# Substitutions in a minibinder against RsmD

Target, the 16S rRNA (guanine(966)-N(2))-methyltransferase RsmD from Peptoniphilus: MRVIAGTAKGFKLFSPKDESIRPTVDRVKESVYNILGQYFEGLDVLDLFAGSGANGIEFLSRGANLAIFIDASEEAIKIINKNLEHTKLKEKAQVFKMDYKRFLKTTNDKFNFIYLDPPFEDLHKYKTALRIIRERSLLKEKGLVIAEVEKTKKIDSEGYEMVQKRDYGNTSILFFEIL

Starting binder, 65 residues: SYAEKPELTDDEYGRFYQILLRQGLKLTPELYAELRRIFVAHRANPRAAFLLRLLEKAEREAKAQ

This is the structural model for those sequences.
Amino acid sequence: MRVIAGTAKGFKLFSPKDESIRPTVDRVKESVYNILGQYFEGLDVLDLFAGSGANGIEFLSRGANLAIFIDASEEAIKIINKNLEHTKLKEKAQVFKMDYKRFLKTTNDKFNFIYLDPPFEDLHKYKTALRIIRERSLLKEKGLVIAEVEKTKKIDSEGYEMVQKRDYGNTSILFFEIL
Amino acid sequence: SYAEKPELTDDEYGRFYQILLRQGLKLTPELYAELRRIFVAHRANPRAAFLLRLLEKAEREAKAQ
């Protein structure tokens, strides 16, 4: 996976082995950032199931003020930090090895964008994350939650409105506003 | 004129969204009127409807001050 635009454009990111073989993904991901806007100066983002950190790093490369990366896996944390060092974006990043529920229940931060990319089989994580985000008002006004889901799955998004959907292969990217 | 185009692109919607994210309560009356005209013209599109809601909320908050 490669950074698409911004200060780290063209940098190749380390990733978990199961995600290393998707050369056409870059064009679909570019659509996400066209939908949100090209640059994110002054904006704060959360990469809640960060994995390699590719989502949060793209925001930082495009000028985001802060990206917080959350993952429960020590391996993911090591990859995220390696990618941040490689792209020279570490100074605007905060990386925490935490369970997603614990982070959402305890954080004092609010975000313009929250990216949700849990394992597709874990539908309950979408529901739980969306509920806590709403209940604790973690999304700044005018902000959006971006969820990557398996194309055929329905997620429980009570209290949100879907303002856009884009399909890519077996994946859908959903954009939610809080009602 | 954006209001007269048959459709807006993702990039155009994204740029309008960025204006509202960064300039909320600072919008001039002229910019407000132009953005409203654009979003109303395209309100059948969920993106434009969303942006119109953001714009109207910003206007109400500005008047409440």

The target site combines hydrophobic residues from a helix (Ile35, Leu36) and strands (Leu43, Phe113, Leu144, Val163) with loops at Gly37–Glu41 and Glu141–Gly143. Its charged residues also include Glu161, Arg166 and Glu177. The binder meets this surface with helices 1 and 3.

All structures and binding effects here, however reasonable they look, are computed predictions rather than measurements. Each trial alters the baseline, the best design so far, and is compared with it.

## Trial 1: D11E

What follows from lengthening the binder's Asp11, in helix 1, to glutamate?

Result: The modelled interface improves. Asp11 only grazes target Asn34 and Gln38, whereas Glu11 rests against Asn34 and hydrogen-bonds to it. The extra methylene probably brings the carboxylate within reach. D11E joins the baseline.

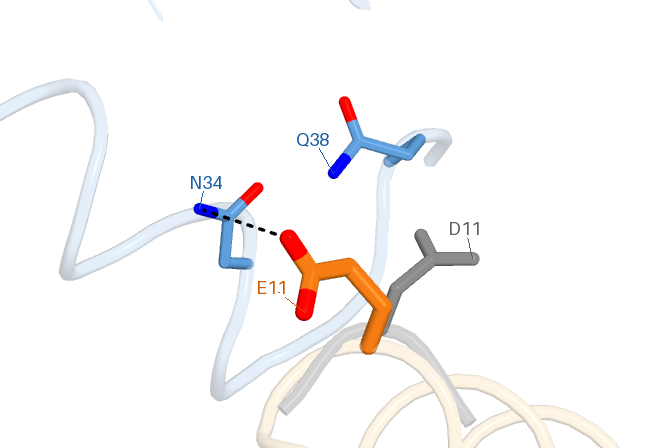
D11E near target Asn34 and Gln38, with the old side chain in gray, the new in orange and target residues in blue. Throughout, dashed lines are the polar contacts of just the one model drawn; the text counts only contacts that most of the models share.

## Trial 2: R47F

How does phenylalanine fare in place of Arg47 in the binder's helix 3?

Result: R47F is predicted to strengthen binding. Arg47 lies against target Ile35 and Gln164 and hydrogen-bonds to the Ile35 backbone. Phe47 contacts target Ile35, Leu144 and Val163, and its backbone bonds to that of Val163. Binder Asp10 also gains a hydrogen bond to target Ser31. A neutral ring likely suits this hydrophobic patch better than a positive charge close to target Arg166. The substitution is kept.

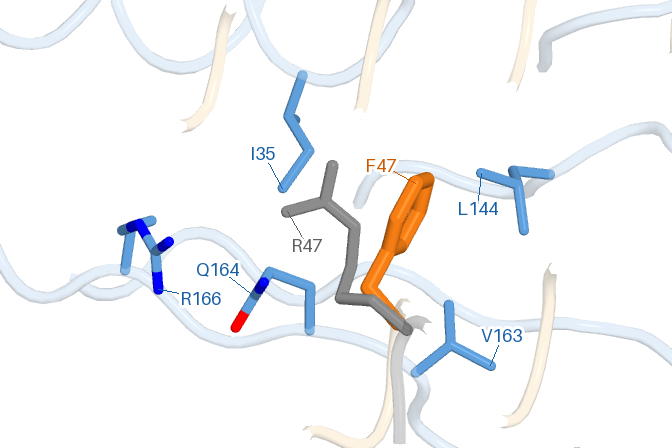
R47F among target Ile35, Leu144, Val163, Gln164 and Arg166.

## Trial 3: E61Y

What does tyrosine do in place of the binder's Glu61, late in helix 3?

Result: The variant ranks about the same. Glu61 sits near the similarly charged target Glu141, while Tyr61 makes no lasting contact. Any repulsion relieved appears unimportant, and the baseline stays.

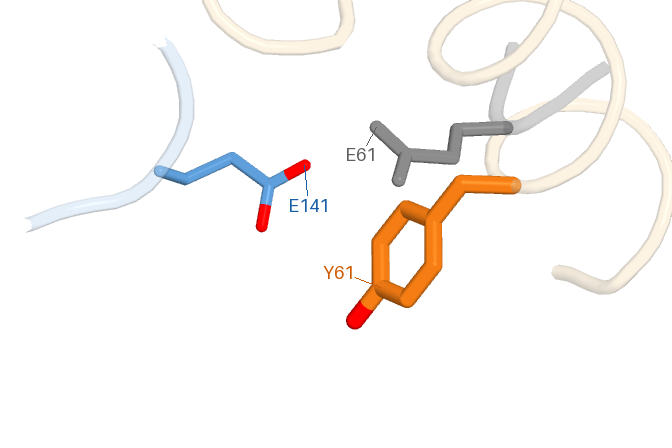
E61Y beside target Glu141.

## Trial 4: F47W and R53E

What if helix 3 takes both tryptophan at 47 and glutamate at 53?

Result: The pair ranks worse. Trp47 keeps the packing against target Ile35, Leu144 and Val163 and adds Gln164 and Phe175, but loses the backbone bond to Val163. Arg53's salt bridges with target Glu161 and Glu177 give way to neighbouring negative charges.

Elsewhere, binder Glu11 and Arg22 gain contacts, while Leu20 and Pro46 lose theirs with target Lys142 and Val163. Repulsion or the larger ring could be responsible, and this trial cannot separate them. Neither substitution is kept.

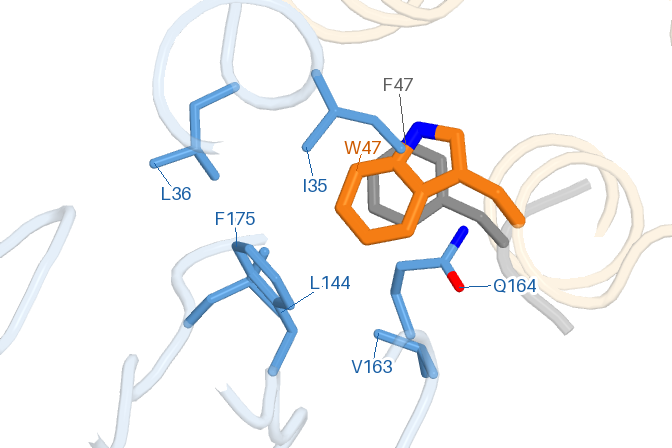
F47W with target Ile35, Leu144, Val163, Gln164 and Phe175.

## Trial 5: L54K

How does the design respond to lysine replacing its Leu54 in helix 3?

Result: Predicted binding is essentially unchanged. Lys54 lies against target Lys142, as leucine does, and adds salt bridges to target Glu141 and Glu177. Binder Leu20 trades its backbone bond to Lys142 for packing. The new ion pairs may barely repay the cost of displacing water. Leu54 stays.

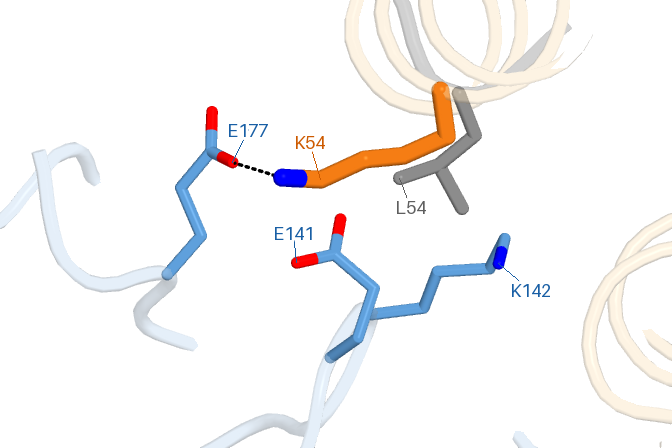
L54K with target Glu141, Lys142 and Glu177.

## Trial 6: Y17H

What happens when histidine replaces Tyr17 in the binder's helix 1?

Result: The modelled interface deteriorates sharply. Tyr17 nestles against target Leu36, Phe113 and Leu144 and hydrogen-bonds to the Lys142 backbone. His17 holds none of these contacts, and the binder shifts. Its Asp10 loses the bond to target Ser31, and its Gln18 loses contacts with target Leu36 and Gly37. The shorter, more polar side chain apparently cannot anchor the helix, so Tyr17 remains.

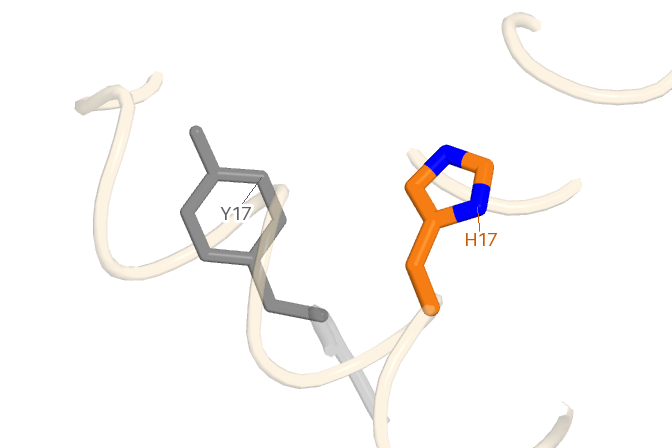
Y17H, with the old binder laid onto the new pose and no target residue close enough to draw.

## Trial 7: N45D

What is the effect of turning the binder's loop residue Asn45 into aspartate?

Result: By the model, the variant is far less likely to bind. Asn45 merely brushes target Gln164, yet with Asp45 the binder cannot be placed reliably. The added charge may be unwelcome, but the contacts do not explain so large an effect. The baseline stands.

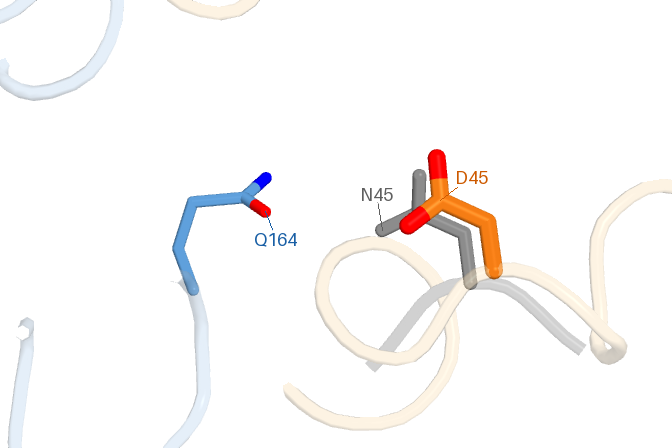
N45D near target Gln164, with the variant laid onto the earlier design's pose.

## Trial 8: L21D

How does aspartate fare in place of the binder's Leu21 in helix 1?

Result: L21D is expected to be a much weaker binder. Leu21 leans on target Lys142, while the variant has no dependable bound arrangement from which to read contacts. Plausibly, a short, charged side chain cannot replace leucine's nonpolar packing. Leu21 is retained.

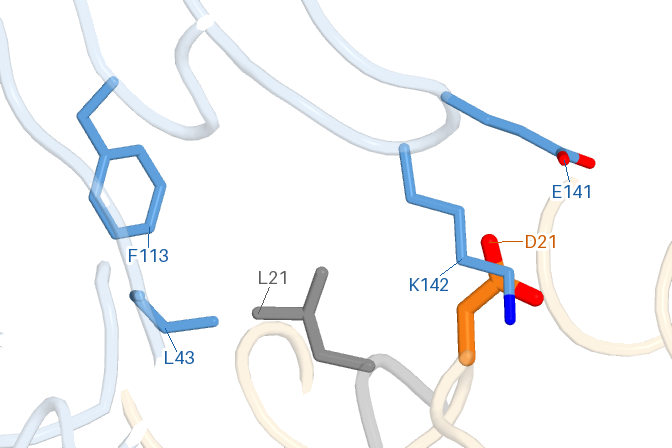
L21D laid onto the earlier design's pose, with target Leu43, Phe113, Glu141 and Lys142.

## Trial 9: F47Y and E61H

What comes of combining tyrosine at 47 with histidine at 61 in helix 3?

Result: The pair ranks roughly level with the baseline. Tyr47 retains packing against target Ile35 and Val163 and the backbone bond to Val163, while exchanging the Leu144 contact for a hydrogen bond to the Ile35 backbone. His61 scarcely reaches target Glu141. Tyrosine seems to fill much the same role as phenylalanine, though it is not tested alone. Neither substitution is carried forward.

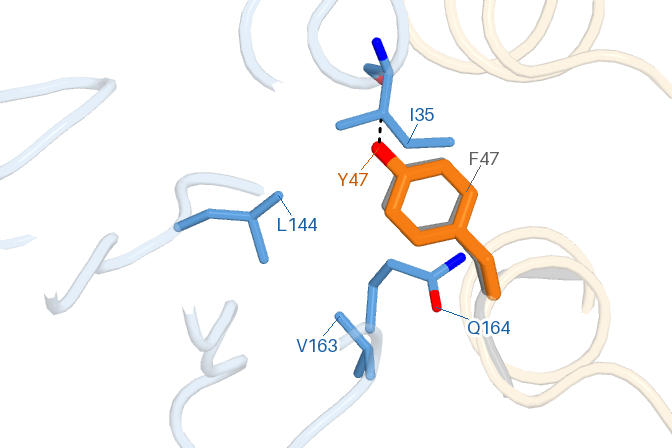
F47Y with target Ile35, Leu144, Val163 and Gln164.

## Trial 10: F50W

What does enlarging the binder's Phe50, in helix 3, to tryptophan do?

Result: The modelled interface is about as good as before. Both rings contact target Leu144, Val163 and Glu177, and Trp50 also reaches Lys142 and hydrogen-bonds to Glu177. Binder Leu21 and Arg22 pick up target Leu43, but binder Leu20 loses its backbone bond to Lys142. Extra contacts need not bring a net gain, and Phe50 stays.

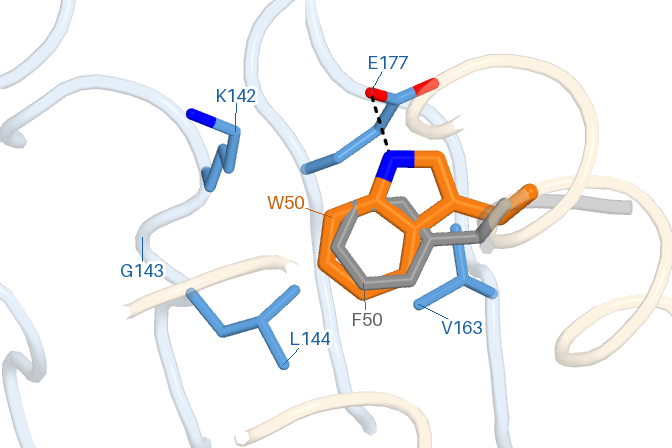
F50W with target Lys142, Gly143, Leu144, Val163 and Glu177.

## Trial 11: R53N

What if the binder's Arg53, in helix 3, becomes neutral asparagine?

Result: The model finds the variant about as likely to bind. The salt bridges to target Glu161 and Glu177 disappear, while binder Arg22 gains a bond to the target's Glu41 backbone. The bridges thus look dispensable, suggesting that trial 4 suffers from the negative charge, the tryptophan or both. The baseline is unchanged.

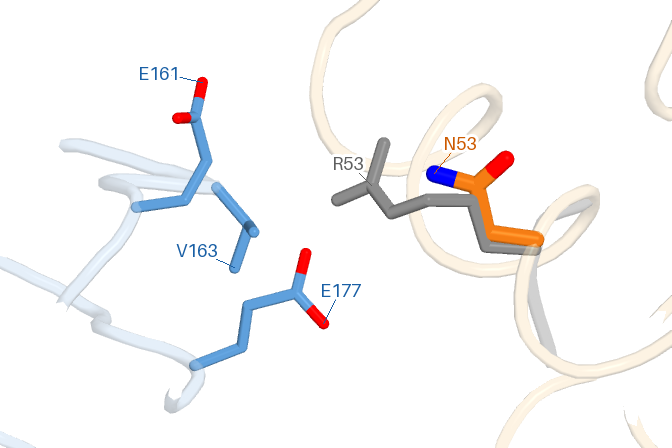
R53N with target Glu161, Val163 and Glu177.

## Trial 12: R22Y and L31E

How do tyrosine at 22, in helix 1, and glutamate at 31, in helix 2, fare together?

Result: This design is expected to be a stronger binder. In the baseline, Arg22 has no persistent target contact. Tyr22 settles against target Tyr39, Glu41 and Leu43 and hydrogen-bonds to the Glu41 backbone, although binder Asp10 and Leu20 lose their bonds to target Ser31 and Lys142. Binder position 31 has no regular target partner before or after. Tyrosine is the likelier contributor, but no variant isolates it. Both substitutions enter the baseline.

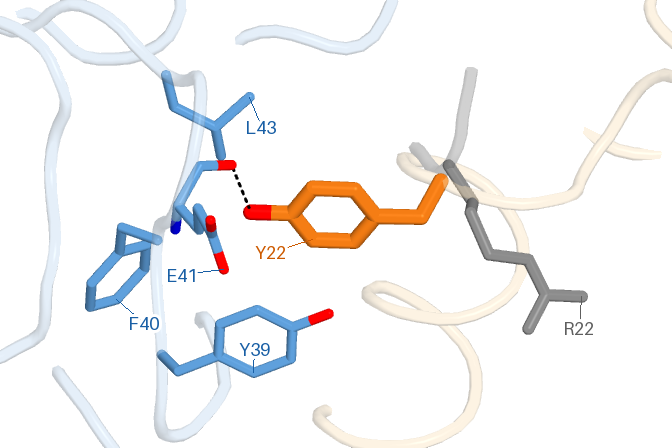
R22Y with target Tyr39, Phe40, Glu41 and Leu43.

## Trial 13: L54I

What follows from swapping the binder's Leu54 for its isomer, isoleucine?

Result: The ranking hardly moves. Either side chain rests on target Lys142, as lysine does in trial 5, so this contact seems tolerant of shape. Leu54 remains.

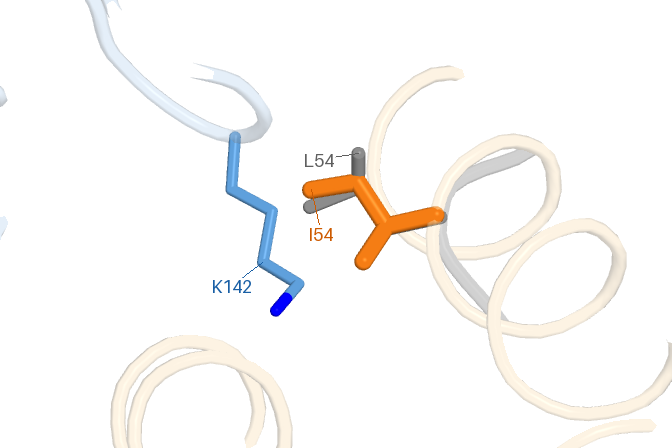
L54I beside target Lys142.

## Trial 14: L20D

What happens with aspartate in place of the binder's Leu20 in helix 1?

Result: L20D is predicted to weaken binding greatly. Leu20 now only skims target Lys142, whereas Asp20 packs against it and forms a backbone hydrogen bond, so the contacts do not account for the decline. Leucine may support the binder's own fold, and aspartate is generally poor in helices. The substitution is dropped.

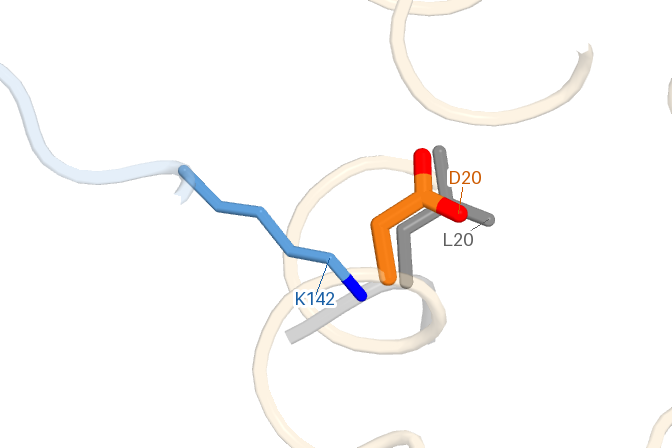
L20D beside target Lys142.

## Trial 15: E61R

What does reversing the charge of the binder's Glu61 with arginine do?

Result: Expected binding strength stays much the same. Arg61 turns a like-charge pairing with target Glu141 into a salt bridge, but binder Lys57 loses its own bridge to that residue. Binder Leu20 regains its bond to target Lys142, while binder Glu11 loses its bond to target Asn34. These exchanges may cancel, and Glu61 stays.

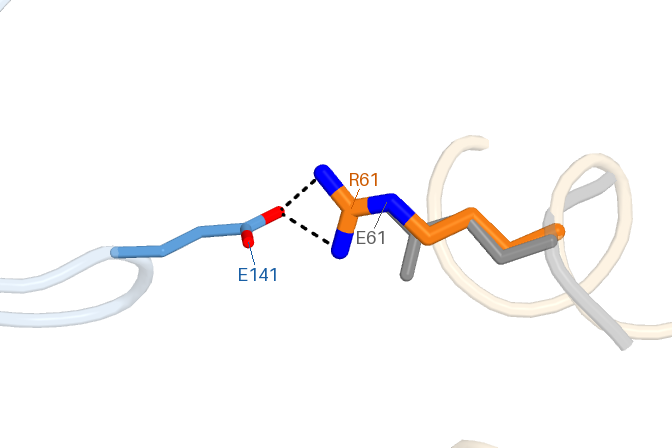
E61R beside target Glu141.

## The best design

The design from trial 12, carrying D11E, R22Y, L31E and R47F, is the overall best. It ranks far better than the start, and its interface is predicted with confidence.

Final sequence: SYAEKPELTDEEYGRFYQILLYQGLKLTPEEYAELRRIFVAHRANPFAAFLLRLLEKAEREAKAQ

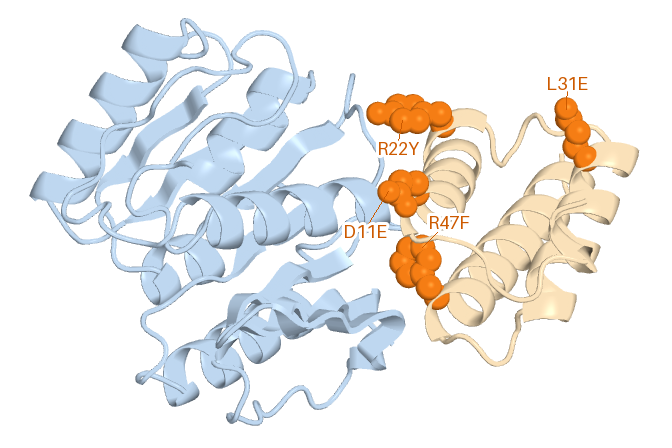
The whole final complex, with the target pale blue, the binder pale orange and side chains that differ from the start as orange spheres.

## What this target wants

On binder helix 1, the predictions favor Tyr17 as an anchor against target Leu36, Phe113 and Leu144, leucines at 20 and 21, and a glutamate at 11 that reaches target Asn34. Binder Tyr22, tested only alongside Glu31, extends the packing to target Tyr39, Glu41 and Leu43. Binder Asp10 and Gln18 supply polar contacts but are never varied.

On helix 3, they favor aromatic rings over the hydrophobic surface around target Val163: phenylalanine or perhaps tyrosine at 47, and phenylalanine or tryptophan at 50. Adding or removing salt bridges at binder positions 53, 54 and 61 makes little predicted difference.

The predictions argue against histidine at binder position 17, aspartate at 20, 21 or 45, and the combination of Trp47 with Glu53. Positions 20 and 45 suggest that slight contact with the target does not make a residue free to change.